Designing an antibody Fv against a DRBM domain-containing protein

The target is a DRBM domain-containing protein from Hydnum rufescens UP504.

Target sequence: MSSSHPSVTKAGEHIRLLNKCLRRSKRELRWKEESIEVSAHQKSTRWQATAIVDGDPLGSGSGGQLKVAKDQAAREALIKLGIIEGPKCVTV

Starting Fv, numbered sequentially along each chain: VH: QVQLLESGAELARPGASVKLSCKASGYIFSYDYIQWVRQRPGQGLEWIGAIRLSSGSARYSQKFKGKATLTADTSSSTASMQLSSLASEDSAVYYCARGLSAFAYWGQGTSVTVSS VL: DIQMTQSPSSLSASLGGKVTITCKANQDIKSYLAWYQHKPGKGPRLLIYYGDYLRSGISSRFSGSGSGRDYSFSISNLEPEDAATYYCLQSFSYPRTFGGGTKLEIK

Structure prediction before any mutation:
């Protein structure tokens, strides 16, 4: 058994937590995934993802990789569901 | 898995009030809303209002302001709608539903009959 | 308030056929549009959400499409159980508003 580094990047951790919580709660999770060419000259691509929970688009994210975009979307959804704590609220 | 249990049918006189209940089962997220919808005989569905179970914060269709009052009891996962000053046009089936954008879970409806 | 114009208000079709129902909003609703089936004595049933997403457990004979202000709902290979009233719902803004409904009869 070897040790592992606990603070290494946790890509996909919010996706896994969201899936676990929604499966336990019997709620439907679907994804909207889009790629957009950012610059035709540079051939760069940006991903956008939306987490849709029981028909509610609860979180969105973007990034140079689909998994990154989805993990951001999952994090936002987890915060809106009240499963994890988000940034401190700013009262207007 | 997720169920909404609505209270039983109501028969009322004009001018009375009734209180309808909607109990949600399953895990309740802080995000969850209960929506209220009615259908009068021979008519389509009409949105009445919505309440967030965790906060009791409510919104109403303009048509139902002063007629409907929404409340929530987080400890029992129950939303309630009081209909006041009942008139014959308030006779309808009243549904509760759970969701914000797509109402994914619905009760079976509560019939309210207002007769003179 | 967002107005939803649903058409037709009623229609009759044969078993095995296909029908299409439309909803038009008076402003862009960004695909915040759902389709419901409603039978007497039961609560409405969500079929399609976010414009064109088929709810898990709902037959693939049901479909949705559209964007912006214009949305369509179709049922293919009609079965007797499809006789019902169908409604669209916009949830882009408050108040939520339903279309007027389409009563479908199967001959």
């Amino acid at each position: 058994m070897s040790s592992s580094h606990p603070s290494v990047t946790k890509a996909g951790e919010h996706i896994r937590l969201l899936n676990k919580c929604l499966r336990r709660s019997k709620r439907e999770l679907r994804w909207k995934e889009e790629s957009i060419e950012v610059s035709a000259h540079q051939k760069s691509t940006r991903w956008q993802a939306t987490a849709i929970v029981d028909g509610d688009p609860l979180g969105s994210g973007s990034g140079g990789q689909l998994k990154v975009a989805k993990d951001q979307a999952a994090r936002e959804a987890l915060i809106k569901l009240g499963i994890i704590e988000g940034p401190k609220c700013v009262t207007v | 898995q997720v169920q909404l249990l609505e209270s039983g049918a109501e028969l009322a006189r004009p001018g009375a009030s009734v209180k309808l209940s909607c109990k949600a089962s399953g895990y309740i997220f802080s995000y969850d809303y209960i929506q209220w919808v009615r259908q009068r005989p021979g008519q389509g569905l009409e949105w009445i209002g919505a309440i967030r179970l965790s906060s009791g914060s409510a919104r109403y269709s303009q048509k139902f302001k002063g007629k409907a009052t929404l409340t929530a009891d987080t400890s029992s996962s129950t939303a309630s709608m009081q209909l006041s000053s009942l008139a014959s046009e308030d006779s309808a089936v009243y549904y509760c539903a759970r969701g914000l954008s797509a109402f994914a879970y619905w009760g079976q409806g509560t019939s309210v009959t207002v007769s003179s | 308030d967002i107005q939803m114009t649903q058409s037709p208000s009623s229609l009759s079709a044969s078993l095995g056929g296909k029908v299409t129902i439309t909803c038009k909003a008076n402003q862009d609703i960004k695909s915040y549009l759902a389709w419901y089936q409603h039978k007497p004595g039961k609560g409405p049933r969500l079929l399609i959400y976010y414009g064109d997403y088929l709810r898990s457990g709902i037959s693939s004979r049901f479909s949705g499409s559209g964007s912006g202000r214009d949305y369509s709902f179709s049922i293919s290979n009609l079965e007797p159980e499809d006789a019902a009233t169908y409604y669209c719902l916009q949830s882009f803004s408050y108040p939520r508003t339903f279309g007027g409904g389409t009563k479908l009869e199967i001959k």

All structures and outcomes here are computed predictions, and none has been tested by experiment.

1. The starting design is the first reference for comparison. In CDR-H3, VH Ala102 rests against target Gly55, and its backbone hydrogen-bonds to target Asp56. Does changing VH alanine 102 to tyrosine help or harm binding? Prediction: It harms binding greatly. The candidate has no reliable placement on the target, probably because a bulky ring cannot fit where the chains approach so closely.

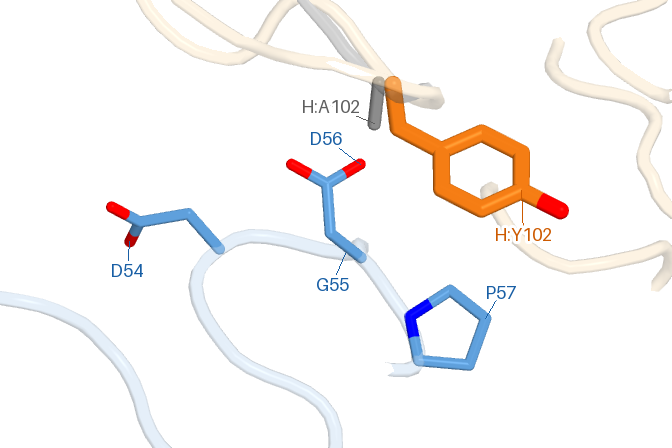
VH alanine 102 to tyrosine, with the old side chain gray, the new one orange, and target Asp54, Gly55, Asp56 and Pro57 blue. Each close-up shows one of several predicted models, with close polar atoms joined by dashes; the text goes by what most predictions agree on, which may be fewer bonds.

2. In CDR-H1, VH Ser30 hydrogen-bonds to the backbone of target Leu81 through its own backbone and its hydroxyl. Is VH serine 30 to proline likely to gain or lose affinity? Prediction: Likely neither, and serine stays. Proline cannot donate these bonds, but it lies against target Gly82, which may compensate.

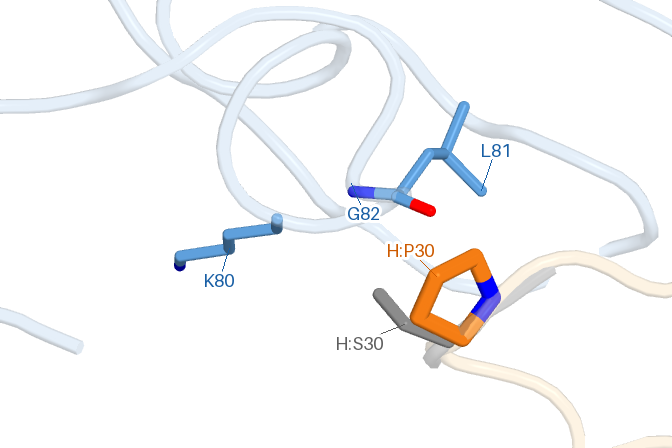
VH serine 30 to proline, beside target Lys80, Leu81 and Gly82.

3. VH Asp32, also in CDR-H1, forms a salt bridge with target Arg27. Could VH aspartate 32 to asparagine give a tighter hold? Prediction: No, a looser hold. Asparagine makes no lasting contact. VH Tyr27 loses its backbone bond to target Arg27 and takes over from VH Phe29 against target Ser25. Since size hardly changes, the missing charge is the likely cause.

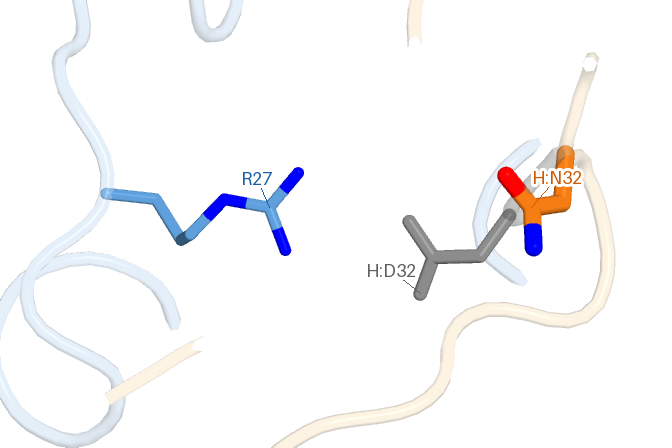
VH aspartate 32 to asparagine, beside target Arg27.

4. VH Ser30 still bonds to target Leu81 in the reference. Does VH serine 30 to asparagine help or harm binding? Prediction: Neither, really, so the reference stands. The bond between backbones survives while the side-chain bond disappears, suggesting that the hydroxyl adds little.

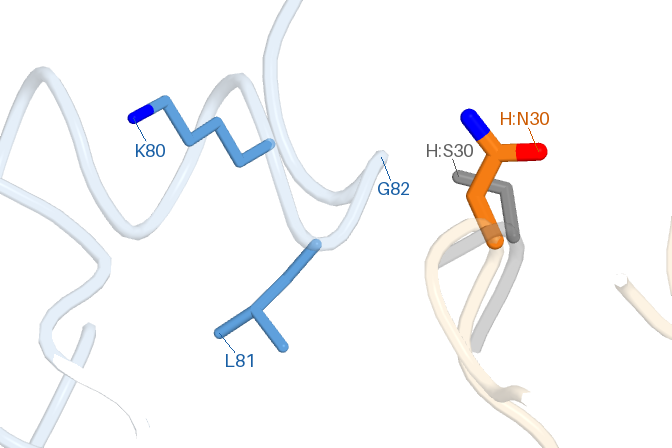
VH serine 30 to asparagine, with target Lys80, Leu81 and Gly82.

5. In CDR-H3, VH Tyr105 leans on target Asp54 and hydrogen-bonds to it. Is VH tyrosine 105 to asparagine likely to gain or lose affinity? Prediction: Likely to gain, and this candidate becomes the reference. Asparagine has no persistent target contact, but VH Arg98 now packs against target Arg27, and VH Tyr27 against target Ser25. Removing the ring may let these residues settle more comfortably.

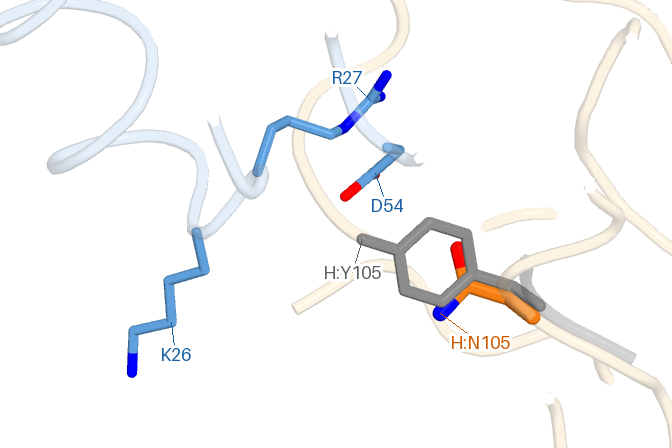
VH tyrosine 105 to asparagine, near target Lys26, Arg27 and Asp54.

6. The framework residue VL Tyr49 hydrogen-bonds to target Glu28 and lies across target Glu28, Arg30, Ile52 and Gly55. Could VL tyrosine 49 to asparagine tighten the hold? Prediction: No, a far looser hold. No dependable bound arrangement emerges. A short amide can form hydrogen bonds but presumably cannot span this patch.

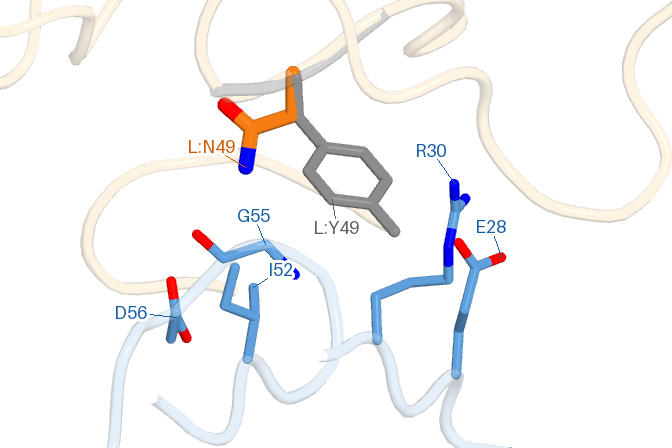
VL tyrosine 49 to asparagine, overlaid on the reference pose, with target Glu28, Arg30, Ile52, Gly55 and Asp56.

7. The reference keeps VL Tyr49 on that same patch. Does VL tyrosine 49 to leucine help or harm binding? Prediction: It harms binding severely. The placement of the Fv is again uncertain. Hydrophobicity alone seems a poor substitute for a flat ring tipped with a hydroxyl.

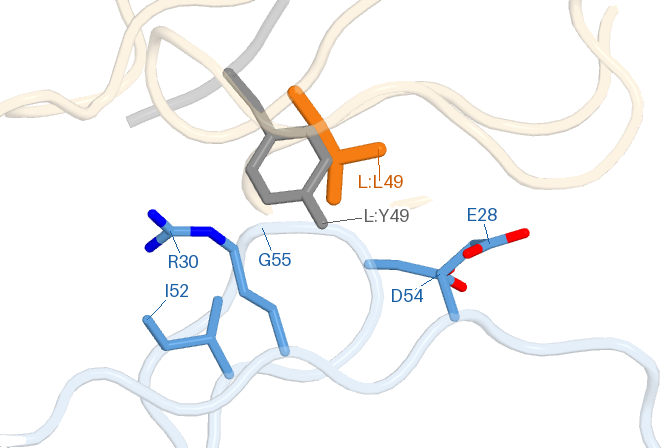
VL tyrosine 49 to leucine, with target Glu28, Arg30, Ile52, Asp54 and Gly55.

8. With VH Asn105 in place, VH Asp32 still pairs with target Arg27. Is VH aspartate 32 to asparagine likely to gain or lose affinity in this setting? Prediction: Likely to lose a great deal. Asparagine only grazes the arginine, and VH Tyr27 loses its backbone bond to it. VH Phe29 leaves target Ser25, and VH Tyr31 no longer packs against target Asp56. The salt bridge appears to steady much of CDR-H1.

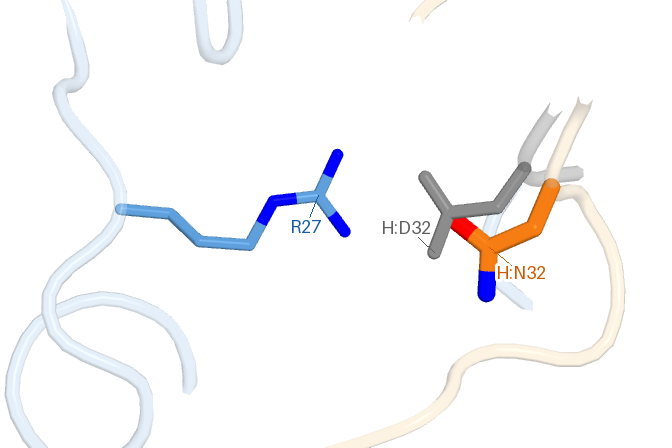
VH aspartate 32 to asparagine, shown with target Arg27.

9. In CDR-L2, VL Tyr50 touches target Lys32 and Ile52. Could VL tyrosine 50 to aspartate give a tighter hold? Prediction: No, a looser one. Aspartate forms a salt bridge with target Arg30, but VL Leu54 loses its backbone bond to that arginine. Packing also lapses between VL Tyr32 and target Pro57, and between VL Tyr49 and target Glu28. The new charge pair may cost more in neighboring contacts than it returns.

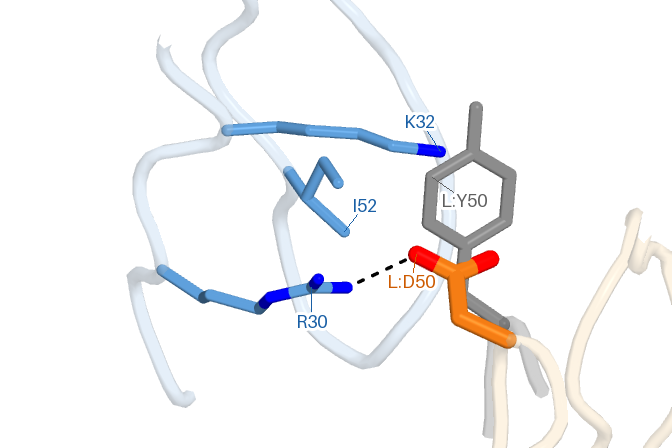
VL tyrosine 50 to aspartate, near target Arg30, Lys32 and Ile52.

10. In the current reference, VH Ser30 only brushes target Lys80, Leu81 and Gly82. Does VH serine 30 to arginine help or harm binding? Prediction: It harms binding. Arginine scarcely reaches target Leu81, and the Fv shifts, with VH Ile28 and Tyr31 taking over the contacts of VH Tyr27 with target Ser25 and Arg27. A long, charged side chain may be hard to accommodate in the original arrangement.

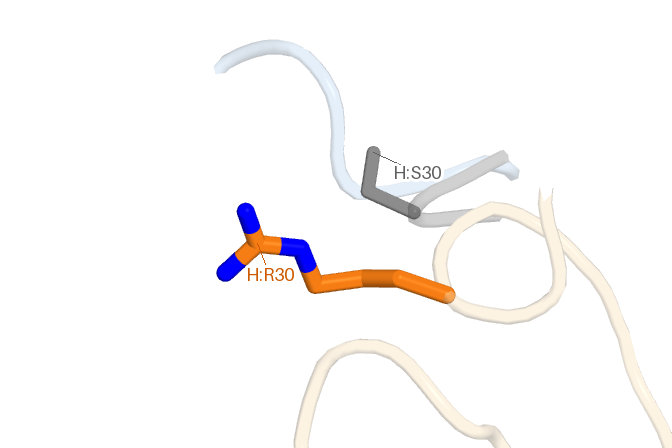
VH serine 30 to arginine, with the reference binder overlaid on the candidate's pose.

11. In CDR-H3, VH Leu100 hydrogen-bonds to target Asp56 through its backbone. Is VH leucine 100 to isoleucine likely to gain or lose affinity? Prediction: Affinity probably holds, and leucine stays. The bond persists and isoleucine adds packing against target Asp56, while VH Tyr31 loses its packing there and VH Gln1 leaves target Lys26. These changes may cancel out.

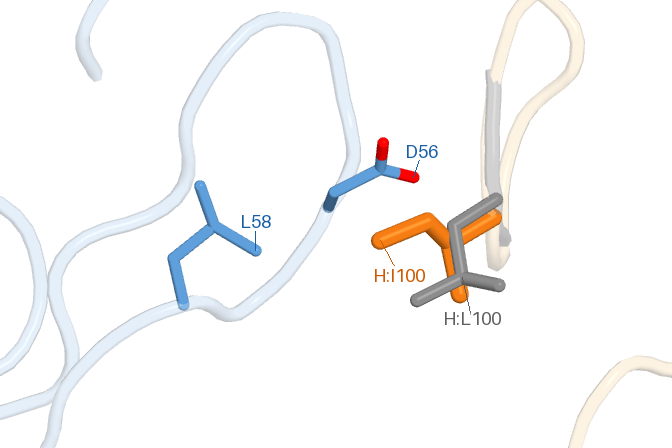
VH leucine 100 to isoleucine, beside target Asp56 and Leu58.

12. VL Tyr49 still covers target Glu28, Arg30, Ile52 and Gly55. Could VL tyrosine 49 to proline tighten the hold? Prediction: No, it loosens. Proline touches only target Gly55, and the Fv moves, bringing VH Asp32 near the like charge of target Asp56. Loss of the ring is again the likely cause, though the contacts do not explain why proline fares less badly than asparagine or leucine.

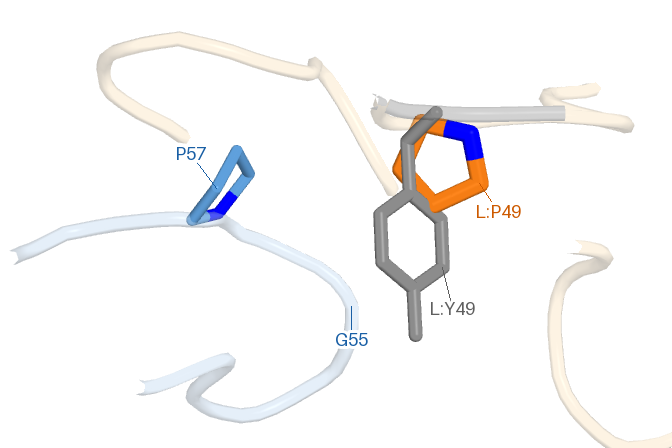
VL tyrosine 49 to proline, with target Gly55 and Pro57 and the reference binder overlaid on the candidate's pose.

13. VL Tyr50 remains against target Lys32 and Ile52. Does VL tyrosine 50 to glutamine help or harm binding? Prediction: It helps, and the replacement joins VH Asn105 in a new reference. Glutamine keeps the contact with target Ile52 and trades target Lys32 for Pro57. A flexible, neutral side chain may fit these nonpolar residues without diverting target Arg30 as aspartate seems to.

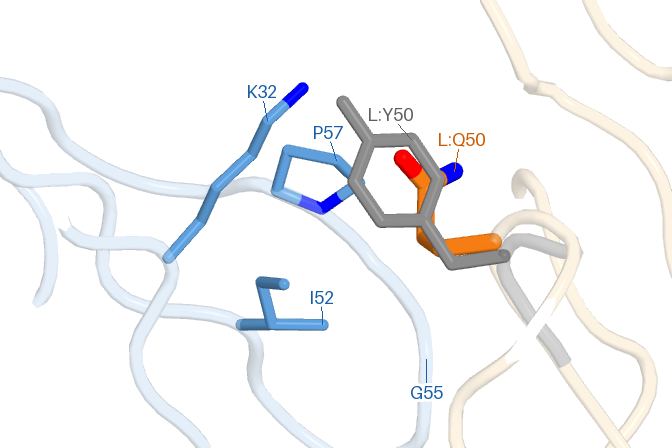
VL tyrosine 50 to glutamine, with target Lys32, Ile52, Gly55 and Pro57.

14. VH Ser30 continues to skim target Lys80, Leu81 and Gly82. Is VH serine 30 to threonine likely to gain or lose affinity? Prediction: Likely to lose. Threonine makes the same faint contacts, but VH Tyr31 loses its hydrogen bond to target Asp56 and its packing against target Asp56 and Leu81. Branching close to the backbone may nudge this neighbor out of place.

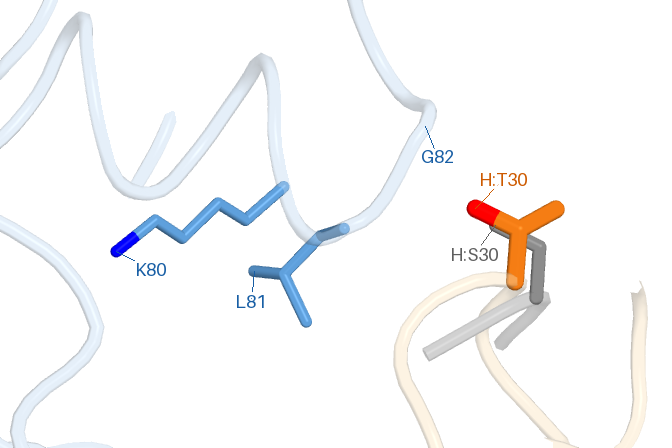
VH serine 30 to threonine, near target Lys80, Leu81 and Gly82.

15. In CDR-H1, VH Phe29 nestles among target Ser25, Arg27, Leu81 and Ile83. Could VH phenylalanine 29 to serine give a tighter hold? Prediction: No, a looser hold, so phenylalanine stays. Serine reaches only target Leu81, and VH Tyr31 slips from target Asp56 and Leu81 toward Lys80. A small polar group probably leaves this partly hydrophobic site unfilled.

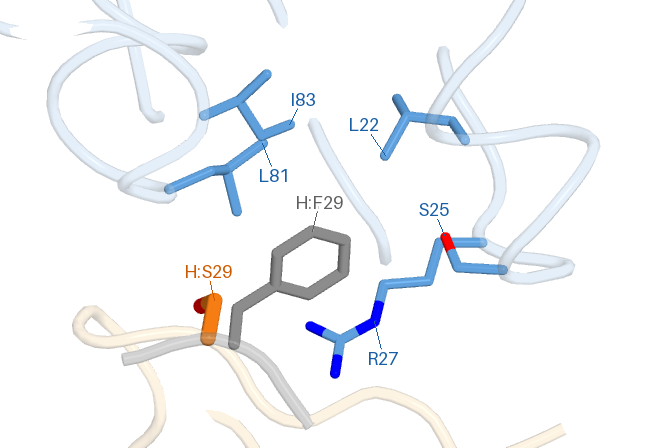
VH phenylalanine 29 to serine, with target Leu22, Ser25, Arg27, Leu81 and Ile83.

The best design is candidate 13, which carries VH tyrosine 105 to asparagine and VL tyrosine 50 to glutamine. It is predicted to bind far better than the start, and its interface is modelled with confidence.

Final Fv: VH: QVQLLESGAELARPGASVKLSCKASGYIFSYDYIQWVRQRPGQGLEWIGAIRLSSGSARYSQKFKGKATLTADTSSSTASMQLSSLASEDSAVYYCARGLSAFANWGQGTSVTVSS VL: DIQMTQSPSSLSASLGGKVTITCKANQDIKSYLAWYQHKPGKGPRLLIYQGDYLRSGISSRFSGSGSGRDYSFSISNLEPEDAATYYCLQSFSYPRTFGGGTKLEIK

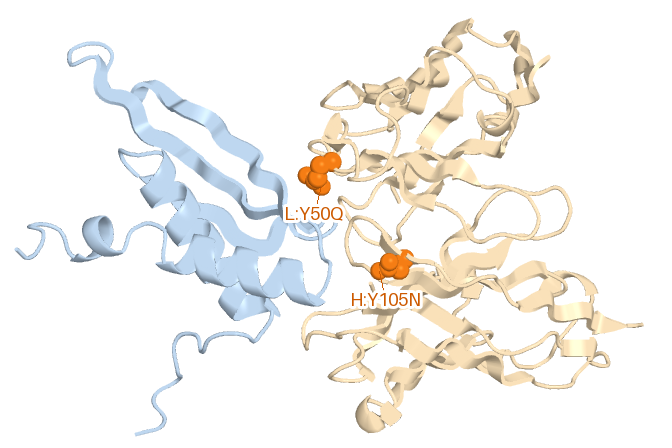
The final complex, with the target pale blue, the binder pale orange and the side chains that differ from the start as orange spheres.

Against this target, the predictions favor aromatic anchors: tyrosine at VL 49 across target Glu28, Arg30, Ile52 and Gly55, and phenylalanine at VH 29 beside target Leu81 and Ile83. They also favor a negative charge at VH 32 to meet target Arg27, and a small side chain at VH 102, where the CDR-H3 backbone bonds to target Asp56. At VH 105 and VL 50, neutral amides are predicted to serve better than tyrosine.

VH 100 tolerates isoleucine, and in the starting design VH 30 tolerates proline or asparagine, all without predicted gain. The predictions argue against shrinking the anchors, neutralizing VH 32, adding bulk at VH 102, placing arginine or threonine at VH 30, or placing aspartate at VL 50, even though it makes a new salt bridge.